# Substitutions in a nanobody designed against NAD(+) synthetase

The target is the NH(3)-dependent NAD(+) synthetase (nadE) of Coprothermobacter proteolyticus.

Target sequence: MNTAMEETQRIEQFLRKALVSERKHGYLIGVSGGLDSAVVLKLLVQAVGKENVLGLILPDRDTEKKSTTLARSLLEQEKVPYKVISMTPLLRHLGVYKDMPLFLLPTRGLKESIVRRFYNDYTKKLNKPVFFAQWEEPPTQLPYFYEGIAYYRIKHRVRMATLYYYAEKNDYLLVGCTNLSERLIGFYVKYGDDVCDVAPIAHLYKTEVRQLSEYLSVPEDIRNRPPSPDLIPGITDEYSLGINYETLDQILAGLEEGKTAEDLKQLFPADIVELVINQVKFTQKLEGKPYMLKRA

Starting nanobody, numbered sequentially rather than by an antibody scheme: DVQLVESGGGLVQPGGSLRLSCAASGFNFDEYAVGWFRQAPGKEREFIGAISFNGTSTYYAVSEKGRFTISRDNSKNTLYLQMNSLRPEDTAVYYCAAQESWYDLEDSSEFRYWGQGTLVTVSS

In silico complex, binder last:
């Protein structure tokens, strides 16, 4: 990564050029109260002005109240207009909440405790962190495994649909907040949070996004939060991955530099290196296109 | 039940001051932006101004020219409107209203909850 100043200027120019090239009036952004969307919001305001940005906050029943409060506070600090639109009625109508009966648990703390117990049990039975295991066929007798996958993924897809509706209503481009670390290991939902018109931080590792957040003066209470999709109570990015971002990004950067698995195993635990390398290879095989017959 | 109840209306002489209150109940007041509208006889409802959920941002209609001040006290679930230098044309029913967003604040259709109104009459 260039210096924070140089990289900011480069991204701002990219954002300005995309707006002119697509002949749109502004950018629509989902603001989660997390680091990546906060960085992108700051970049948008600096690039095209607050009057050409619209924020959406899209909570559902399981969204932590602090996430919404931080998102509102940031948008108001930046003087960006925003709408709060609950996803809960749509998700309830689809039946999503009955497939994961967390509503039977009276407190968020109890929901988090039970969810973490299921994750720990899955990790033991699958012998790897849940994120990496989701791509394998589980042994029978894992309760809620496929329901959990569907529960997690549908929330991203409902958000994507809502974001594009408001982007099109306003003749705006949808900006995405996915970073390079997430792209390389597939830590996104296909046809969900990977879908956007413009992706200004997709070339930056998570740790580089953190560096940029300091330069951009993102509030400390956002910068210091553990990364989380905030979709399932108690589950952060690093809890689901079983790897912190510092370690992940060092392995990914080593691969970018051409280091072999053997080189990386001298620096990091062998099982972690193998998990990351295998996941990167798997993600490279995933294309966003359907299988199609070639024209005869 | 959600309620917004305005109080403090009444008769006041031109040039005088009046403070309106709006007491909120039945919802999480600190999660809503809140604002004031007014409606004079025979006229359309007019936006006065709004204050954000935590009170850090305020927005006023251009026509108010600094005579009115909006504040809120989230510990008391109360919204206030301080009106100074009152004129006969300020005579209206004054309403408080709430929404979760900070968007298109002058559009009354964006506000989810409404009070019943309090009458302010400015006359000698």
């Amino acid at each position: 990564m260039n210096t924070a100043m140089e990289e900011t200027q480069r991204i701002e120019q990219f954002l300005r050029k995309a707006l002119v090239s697509e002949r749109k009036h502004g950018y629509l952004i989902g603001v989660s109260g997390g680091l990546d969307s906060a960085v992108v919001l700051k970049l948008l305001v600096q690039a095209v002005g607050k009057e050409n940005v619209l924020g959406l906050i899209l909570p559902d029943r399981d969204t932590e109240k602090k996430s919404t409060t931080l998102a509102r506070s940031l948008l108001e600090q930046e003087k960006v207009p925003y709408k709060v639109i609950s996803m809960t009625p749509l998700l309830r109508h689809l039946g999503v909440y009955k497939d994961m009966p967390l509503f039977l648990l009276p407190t968020r703390g109890l929901k988090e405790s039970i969810v973490r117990r299921f994750y720990n049990d899955y990790t033991k039975k699958l012998n790897k962190p849940v994120f990496f295991a989701q791509w394998e066929e589980p042994p029978t007798q894992l309760p809620y495994f496929y329901e959990g996958i569907a529960y997690y993924r549908i929330k991203h897809r409902v958000r994507m649909a809502t974001l594009y509706y408001y982007a099109e209503k306003n003749d705006y481009l949808l900006v995405g907040c996915t970073n390079l670390s997430e792209r390389l290991i597939g830590f996104y939902v296909k046809y969900g949070d990977d879908v956007c018109d413009v992706a200004p931080i997709a070339h930056l590792y998570k740790t580089e996004v953190r560096q940029l957040s300091e330069y951009l003066s993102v509030p400390e209470d956002i910068r210091n939060r553990p990364p989380s999709p905030d979709l399932i109570p108690g589950i952060t990015d690093e809890y689901s991955l079983g790897i912190n971002y510092e370690t992940l990004d060092q392995i990914l950067a080593g691969l970018e530099e051409g280091k072999t698995a053997e080189d990386l195993k001298q620096l990091f635990p062998a099982d972690i290196v193998e998990l990351v390398i295998n996941q990167v290879k798997f993600t490279q095989k995933l294309e966003g296109k359907p299988y199609m017959l070639k024209r005869a | 039940d959600v309620q917004l109840v305005e109080s403090g209306g009444g008769l006041v002489q031109p040039g005088g001051s009046l403070r309106l209150s709006c007491a909120a109940s039945g919802f999480n007041f600190d999660e809503y932006a809140v604002g004031w509208f007014r409606q004079a006889p025979g006229k359309e409802r007019e936006f006065i101004g709004a204050i954000s959920f935590n009170g850090t941002s305020t927005y006023y209609a251009v026509s108010e020219k600094g005579r009115f001040t909006i504040s809120r006290d989230n510990s008391k679930n109360t919204l206030y409107l301080q009106m100074n230098s009152l004129r006969p044309e300020d005579t209206a029913v004054y309403y408080c209203a709430a929404q979760e967003s900070w968007y298109d604040l002058e559009d009354s259709s964006e506000f989810r909850y409404w009070g019943q109104g309090t009458l302010v009459t400015v006359s000698s």

Every structure and outcome here is a computed prediction, and no binding has been measured.

Variant 1. The starting design is the first parent, and E31->Q removes a charge from its CDR1. Binder E31 rests against target K65 in a salt bridge, while its backbone hydrogen-bonds to target R72. After the substitution, predicted affinity is far lower. The nanobody cannot be placed reliably, so the drop cannot be pinned on the salt bridge.

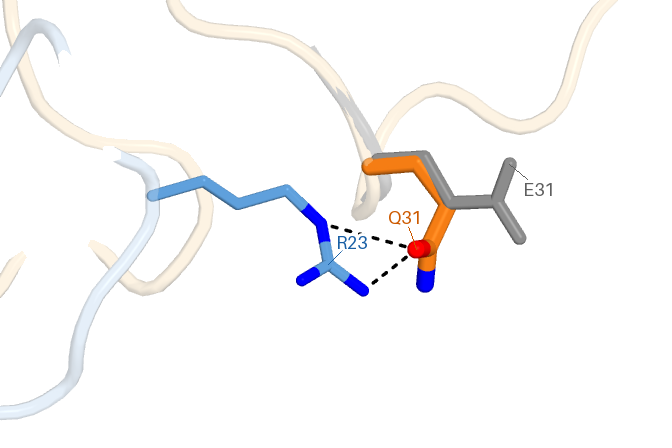
E31->Q near target R23, with the parent laid onto the variant's pose; the old side chain is gray, the new one orange and the target blue. Dashes in these pictures mark polar contacts in a single prediction; a bond that most other predictions lack is treated as absent in the text.

Variant 2. S101->W puts a large ring system in CDR3, where the binder's serine lies against target K83 and hydrogen-bonds to the backbone of target V84. For S101->W, modelled binding is much lower. No trustworthy pose emerges, though tryptophan may be too bulky to sit so near the target's strand.

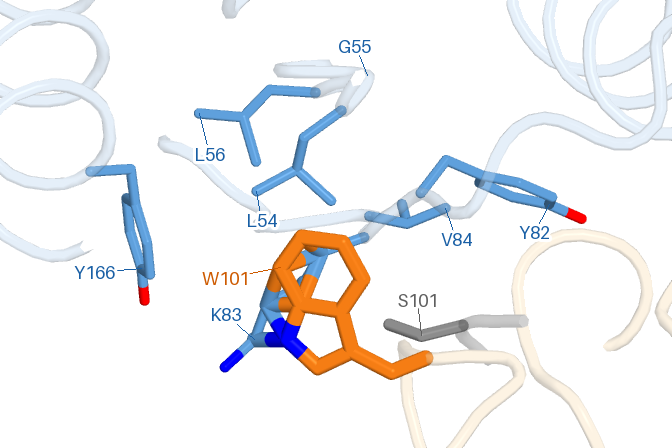
S101->W with target L54, Y82, K83, V84 and their neighbours.

Variant 3. S101->A removes only the hydroxyl from the same serine beside target K83 and V84. As a result, predicted affinity decreases sharply, and the placement is again uncertain. Possibly a side chain here is costly unless it repays its space with a hydrogen bond, which a methyl group cannot make.

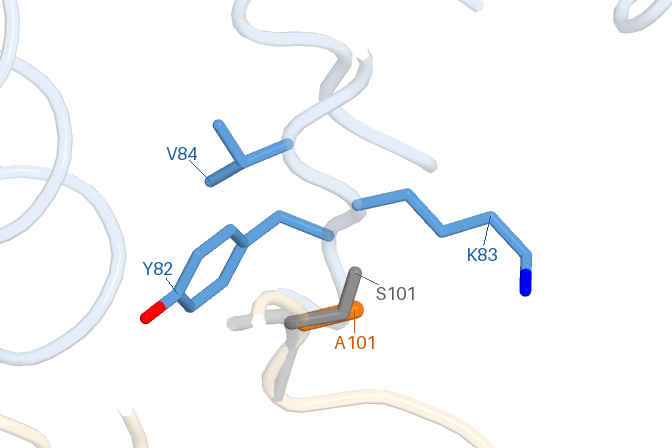
S101->A with target Y82, K83 and V84.

Variant 4. S101->G removes the whole side chain that meets target K83 and V84. In this variant, the computed interaction is slightly strengthened, and it becomes the parent. G101 only grazes target Y82, K83 and V84, but other contacts shift. Binder E100 trades its backbone hydrogen bond to target R72 for a salt bridge, binder E31 settles against R72, and binder S57 hydrogen-bonds to target E76. Glycine's small size and flexibility may let the loop adjust as alanine and tryptophan cannot.

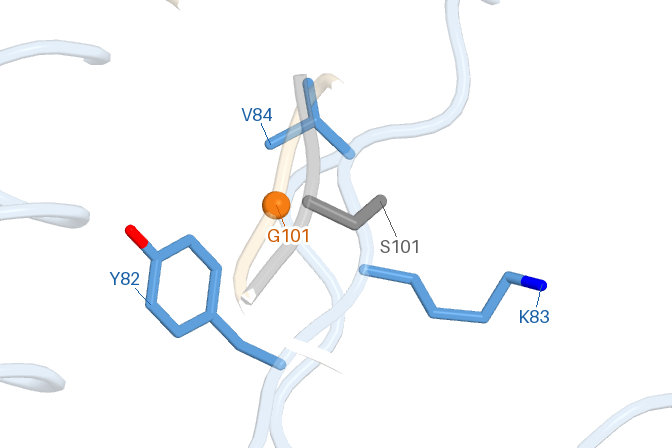
S101->G with target Y82, K83 and V84.

Variant 5. Y103->V replaces a CDR3 ring that lies against target L54 and K83. With valine, the nanobody's expected affinity falls. The binder adopts a different pose, in which V103 merely brushes target S21. A short, branched side chain probably cannot cover the leucine and the lysine's hydrocarbon stem as tyrosine does.

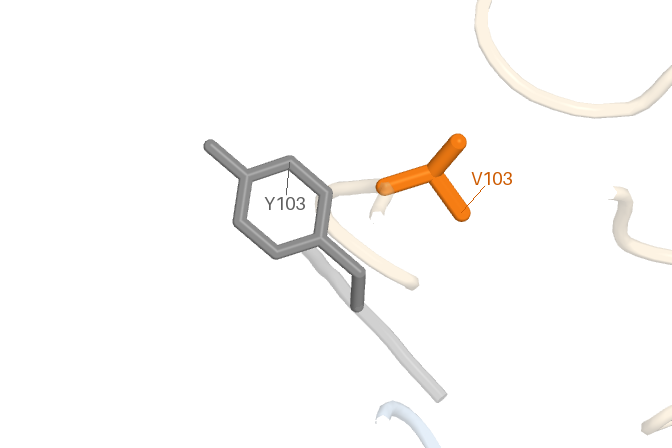
Y103->V, with the parent laid onto the variant's pose and no target residue near enough to draw.

Variant 6. N54->T alters a CDR2 residue in faint contact with target S73 and E76. After N54->T, predicted affinity is about the same, and the parent is kept. T54 hardly reaches E76, and binder S57 loses its hydrogen bond to that glutamate, which suggests the bond contributes little.

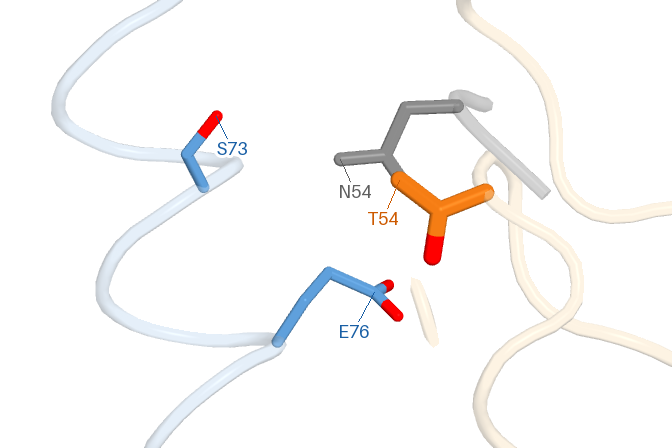
N54->T with target S73 and E76.

Variant 7. N54->A strips the amide from that asparagine at the edge of target S73 and E76. For N54->A, computed binding is roughly steady, and the parent stays. Alanine just skims E76, and the bond from binder S57 again disappears. The amide appears dispensable.

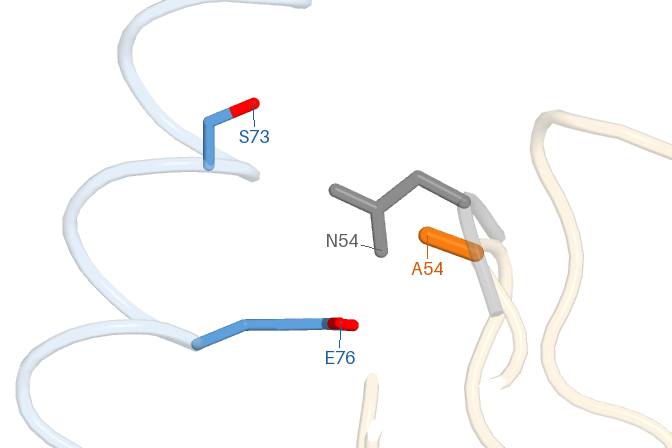
N54->A with target S73 and E76.

Variant 8. N54->S puts a small hydroxyl side chain at the same loose contact with target S73 and E76. As a result, predicted affinity increases, and the substitution is carried forward. S54 hydrogen-bonds to E76, while binder S57 ceases to. The new bond probably explains the gain: alanine has no hydroxyl, and threonine's extra methyl may keep its own from aiming at the carboxylate.

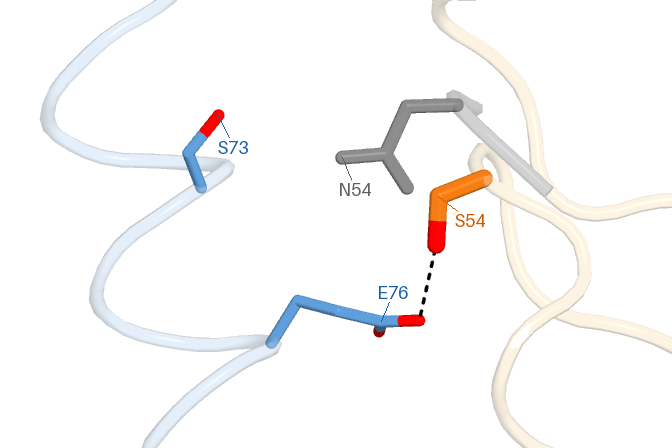
N54->S with target S73 and E76.

Variant 9. F53->Y/T56->G changes two CDR2 residues. In the parent, F53 leans on target R72 and E76, and T56 hydrogen-bonds to E76. In this variant, the modelled interaction is strengthened, and both substitutions pass into the parent. Y53 keeps the ring's contacts and adds a hydrogen bond to the backbone of target S73, while G56 scarcely meets E76. The added hydroxyl may anchor the ring, or glycine may relax the loop, but the pair's effects cannot be separated.

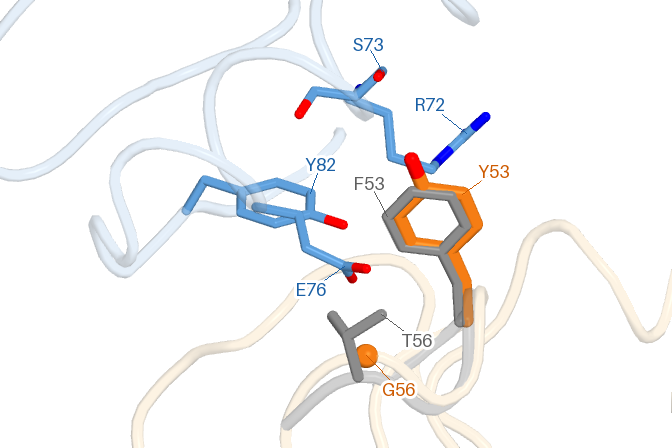
F53->Y/T56->G with target R72, S73, E76 and Y82.

Variant 10. W102->F shrinks an aromatic residue of CDR3 that sits against target Y82 and shares a backbone-to-backbone hydrogen bond with it. With phenylalanine, predicted affinity falls steeply, and there is no dependable pose to inspect. Phenylalanine has the same backbone groups, so tryptophan's broader ring may be what holds this segment against the target's strand.

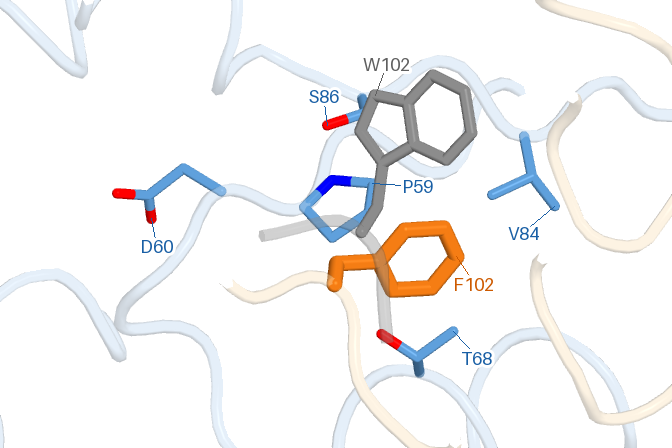
W102->F near target P59, D60, T68, V84 and S86, with the parent laid onto the variant's pose.

Variant 11. G56->T/S57->K restores a threonine and adds a positive charge to CDR2. Both parent residues lie at the fringe of target E76, and S57 also brushes target K79. For this pair, expected binding is far lower. K57 lies along E76 and forms a salt bridge, T56 makes little contact, and binder S54 loses its hydrogen bond to E76. Either larger residue might displace the serine, so a new salt bridge need not mean a net gain.

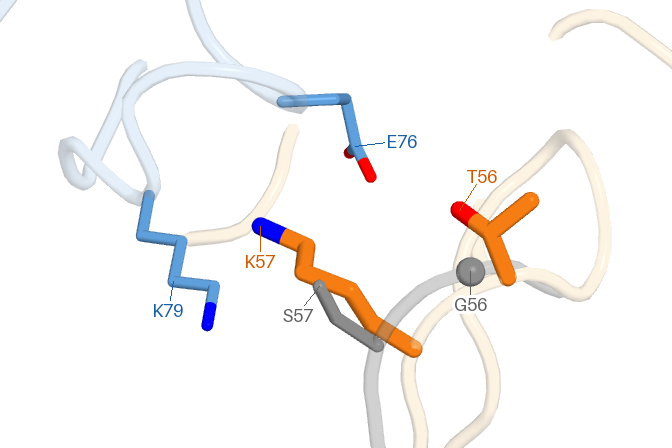
G56->T/S57->K with target E76 and K79.

Variant 12. E31->D shortens the CDR1 glutamate, which in this parent pairs with target K65 and rests on target R72. As a result, computed affinity more or less holds, and the parent is unchanged. D31 stays against R72 and makes its salt bridge there instead of with K65, so one charge pair plausibly compensates for the other.

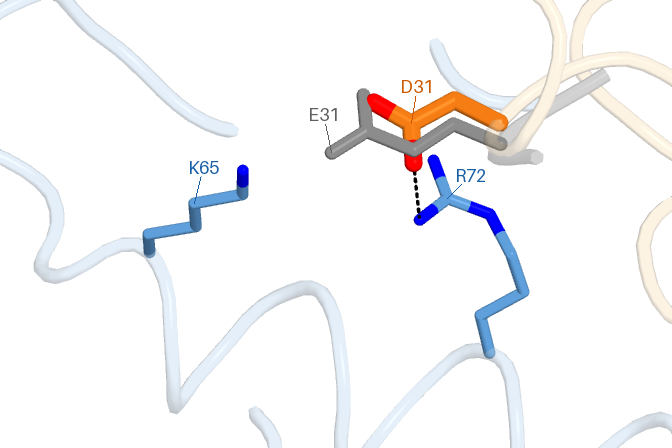
E31->D with target K65 and R72.

Variant 13. E31->Q is now made in the current parent, neutralizing the residue that contacts target K65 and R72. In this variant, the predicted interaction is essentially preserved, and the parent keeps E31. Q31 has no salt bridge, but it lies against R72 and hydrogen-bonds to it through the backbone. The contrast with variant 1 suggests that the intervening CDR2 and CDR3 substitutions make the pose less dependent on this position.

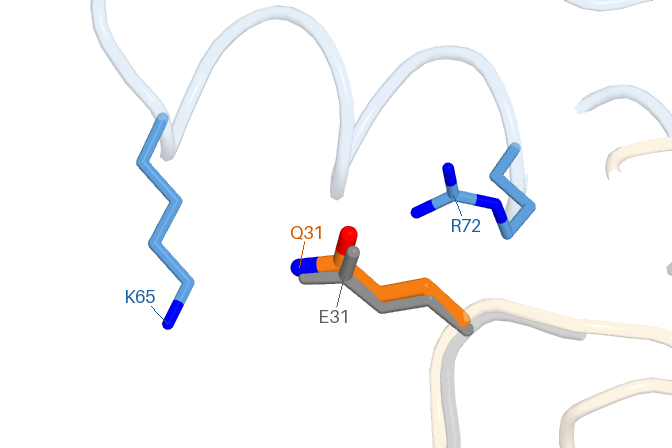
E31->Q with target K65 and R72.

Variant 14. G56->T/E110->L replaces the CDR2 glycine that skims target E76 and the CDR3 glutamate that forms a salt bridge with target K83. With both substitutions, modelled affinity falls a long way. T56 and L110 make only glancing contact with E76 and K83, respectively. The hydrogen bonds from binder Y53 to target S73 and binder S54 to target E76 vanish, as does the salt bridge from binder E100 to target R72. The missing charge may matter, but G56->T and loss of the S54 bond also occur in variant 11, so E110->L cannot take the blame alone.

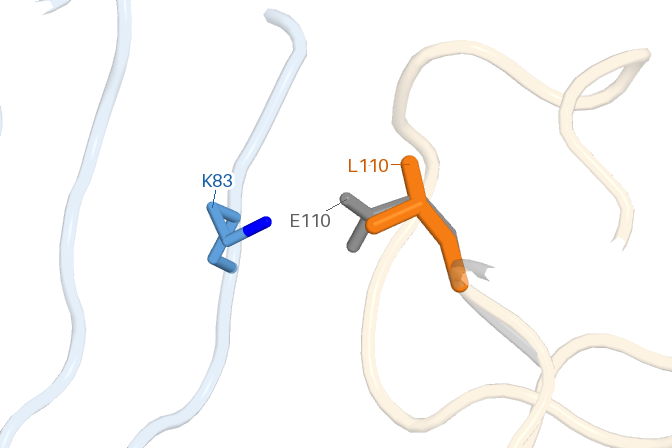
E110->L with target K83.

The best design overall is variant 9, which carries F53->Y/N54->S/T56->G/S101->G. It is predicted to bind far better than the starting design, with moderate confidence in the modelled interface.

Final sequence: DVQLVESGGGLVQPGGSLRLSCAASGFNFDEYAVGWFRQAPGKEREFIGAISYSGGSTYYAVSEKGRFTISRDNSKNTLYLQMNSLRPEDTAVYYCAAQEGWYDLEDSSEFRYWGQGTLVTVSS

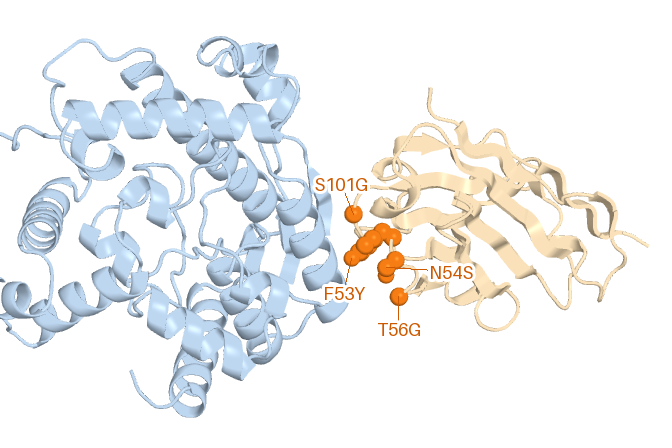
The whole final complex, with the target pale blue, the binder pale orange and the side chains that differ from the start as orange spheres.

The predictions favor a binder that engages both the target's strand from Y82 to V84 and its helix bearing R72, S73 and E76. Along the strand, they favor large aromatic residues in CDR3: W102 against target Y82, and Y103 against target L54 and K83. Glycine at binder position 101 does slightly better than serine. Acidic residues flank this segment, with binder E100 pairing with target R72 and bonding backbone to backbone with target V84, and binder E110 pairing with target K83, although no variant tests either glutamate alone.

At the helix, the predictions favor small hydroxyl side chains, binder S52 and S54, as hydrogen-bond donors to target E76. They also favor tyrosine at binder position 53 together with glycine at 56. Once the rest is in place, binder position 31 accepts glutamate, aspartate or glutamine beside target R72.

The changes they disfavor in the binder are alanine or tryptophan at 101, the smaller phenylalanine at 102 or valine at 103, and threonine at 56 combined with either lysine at 57 or leucine at 110.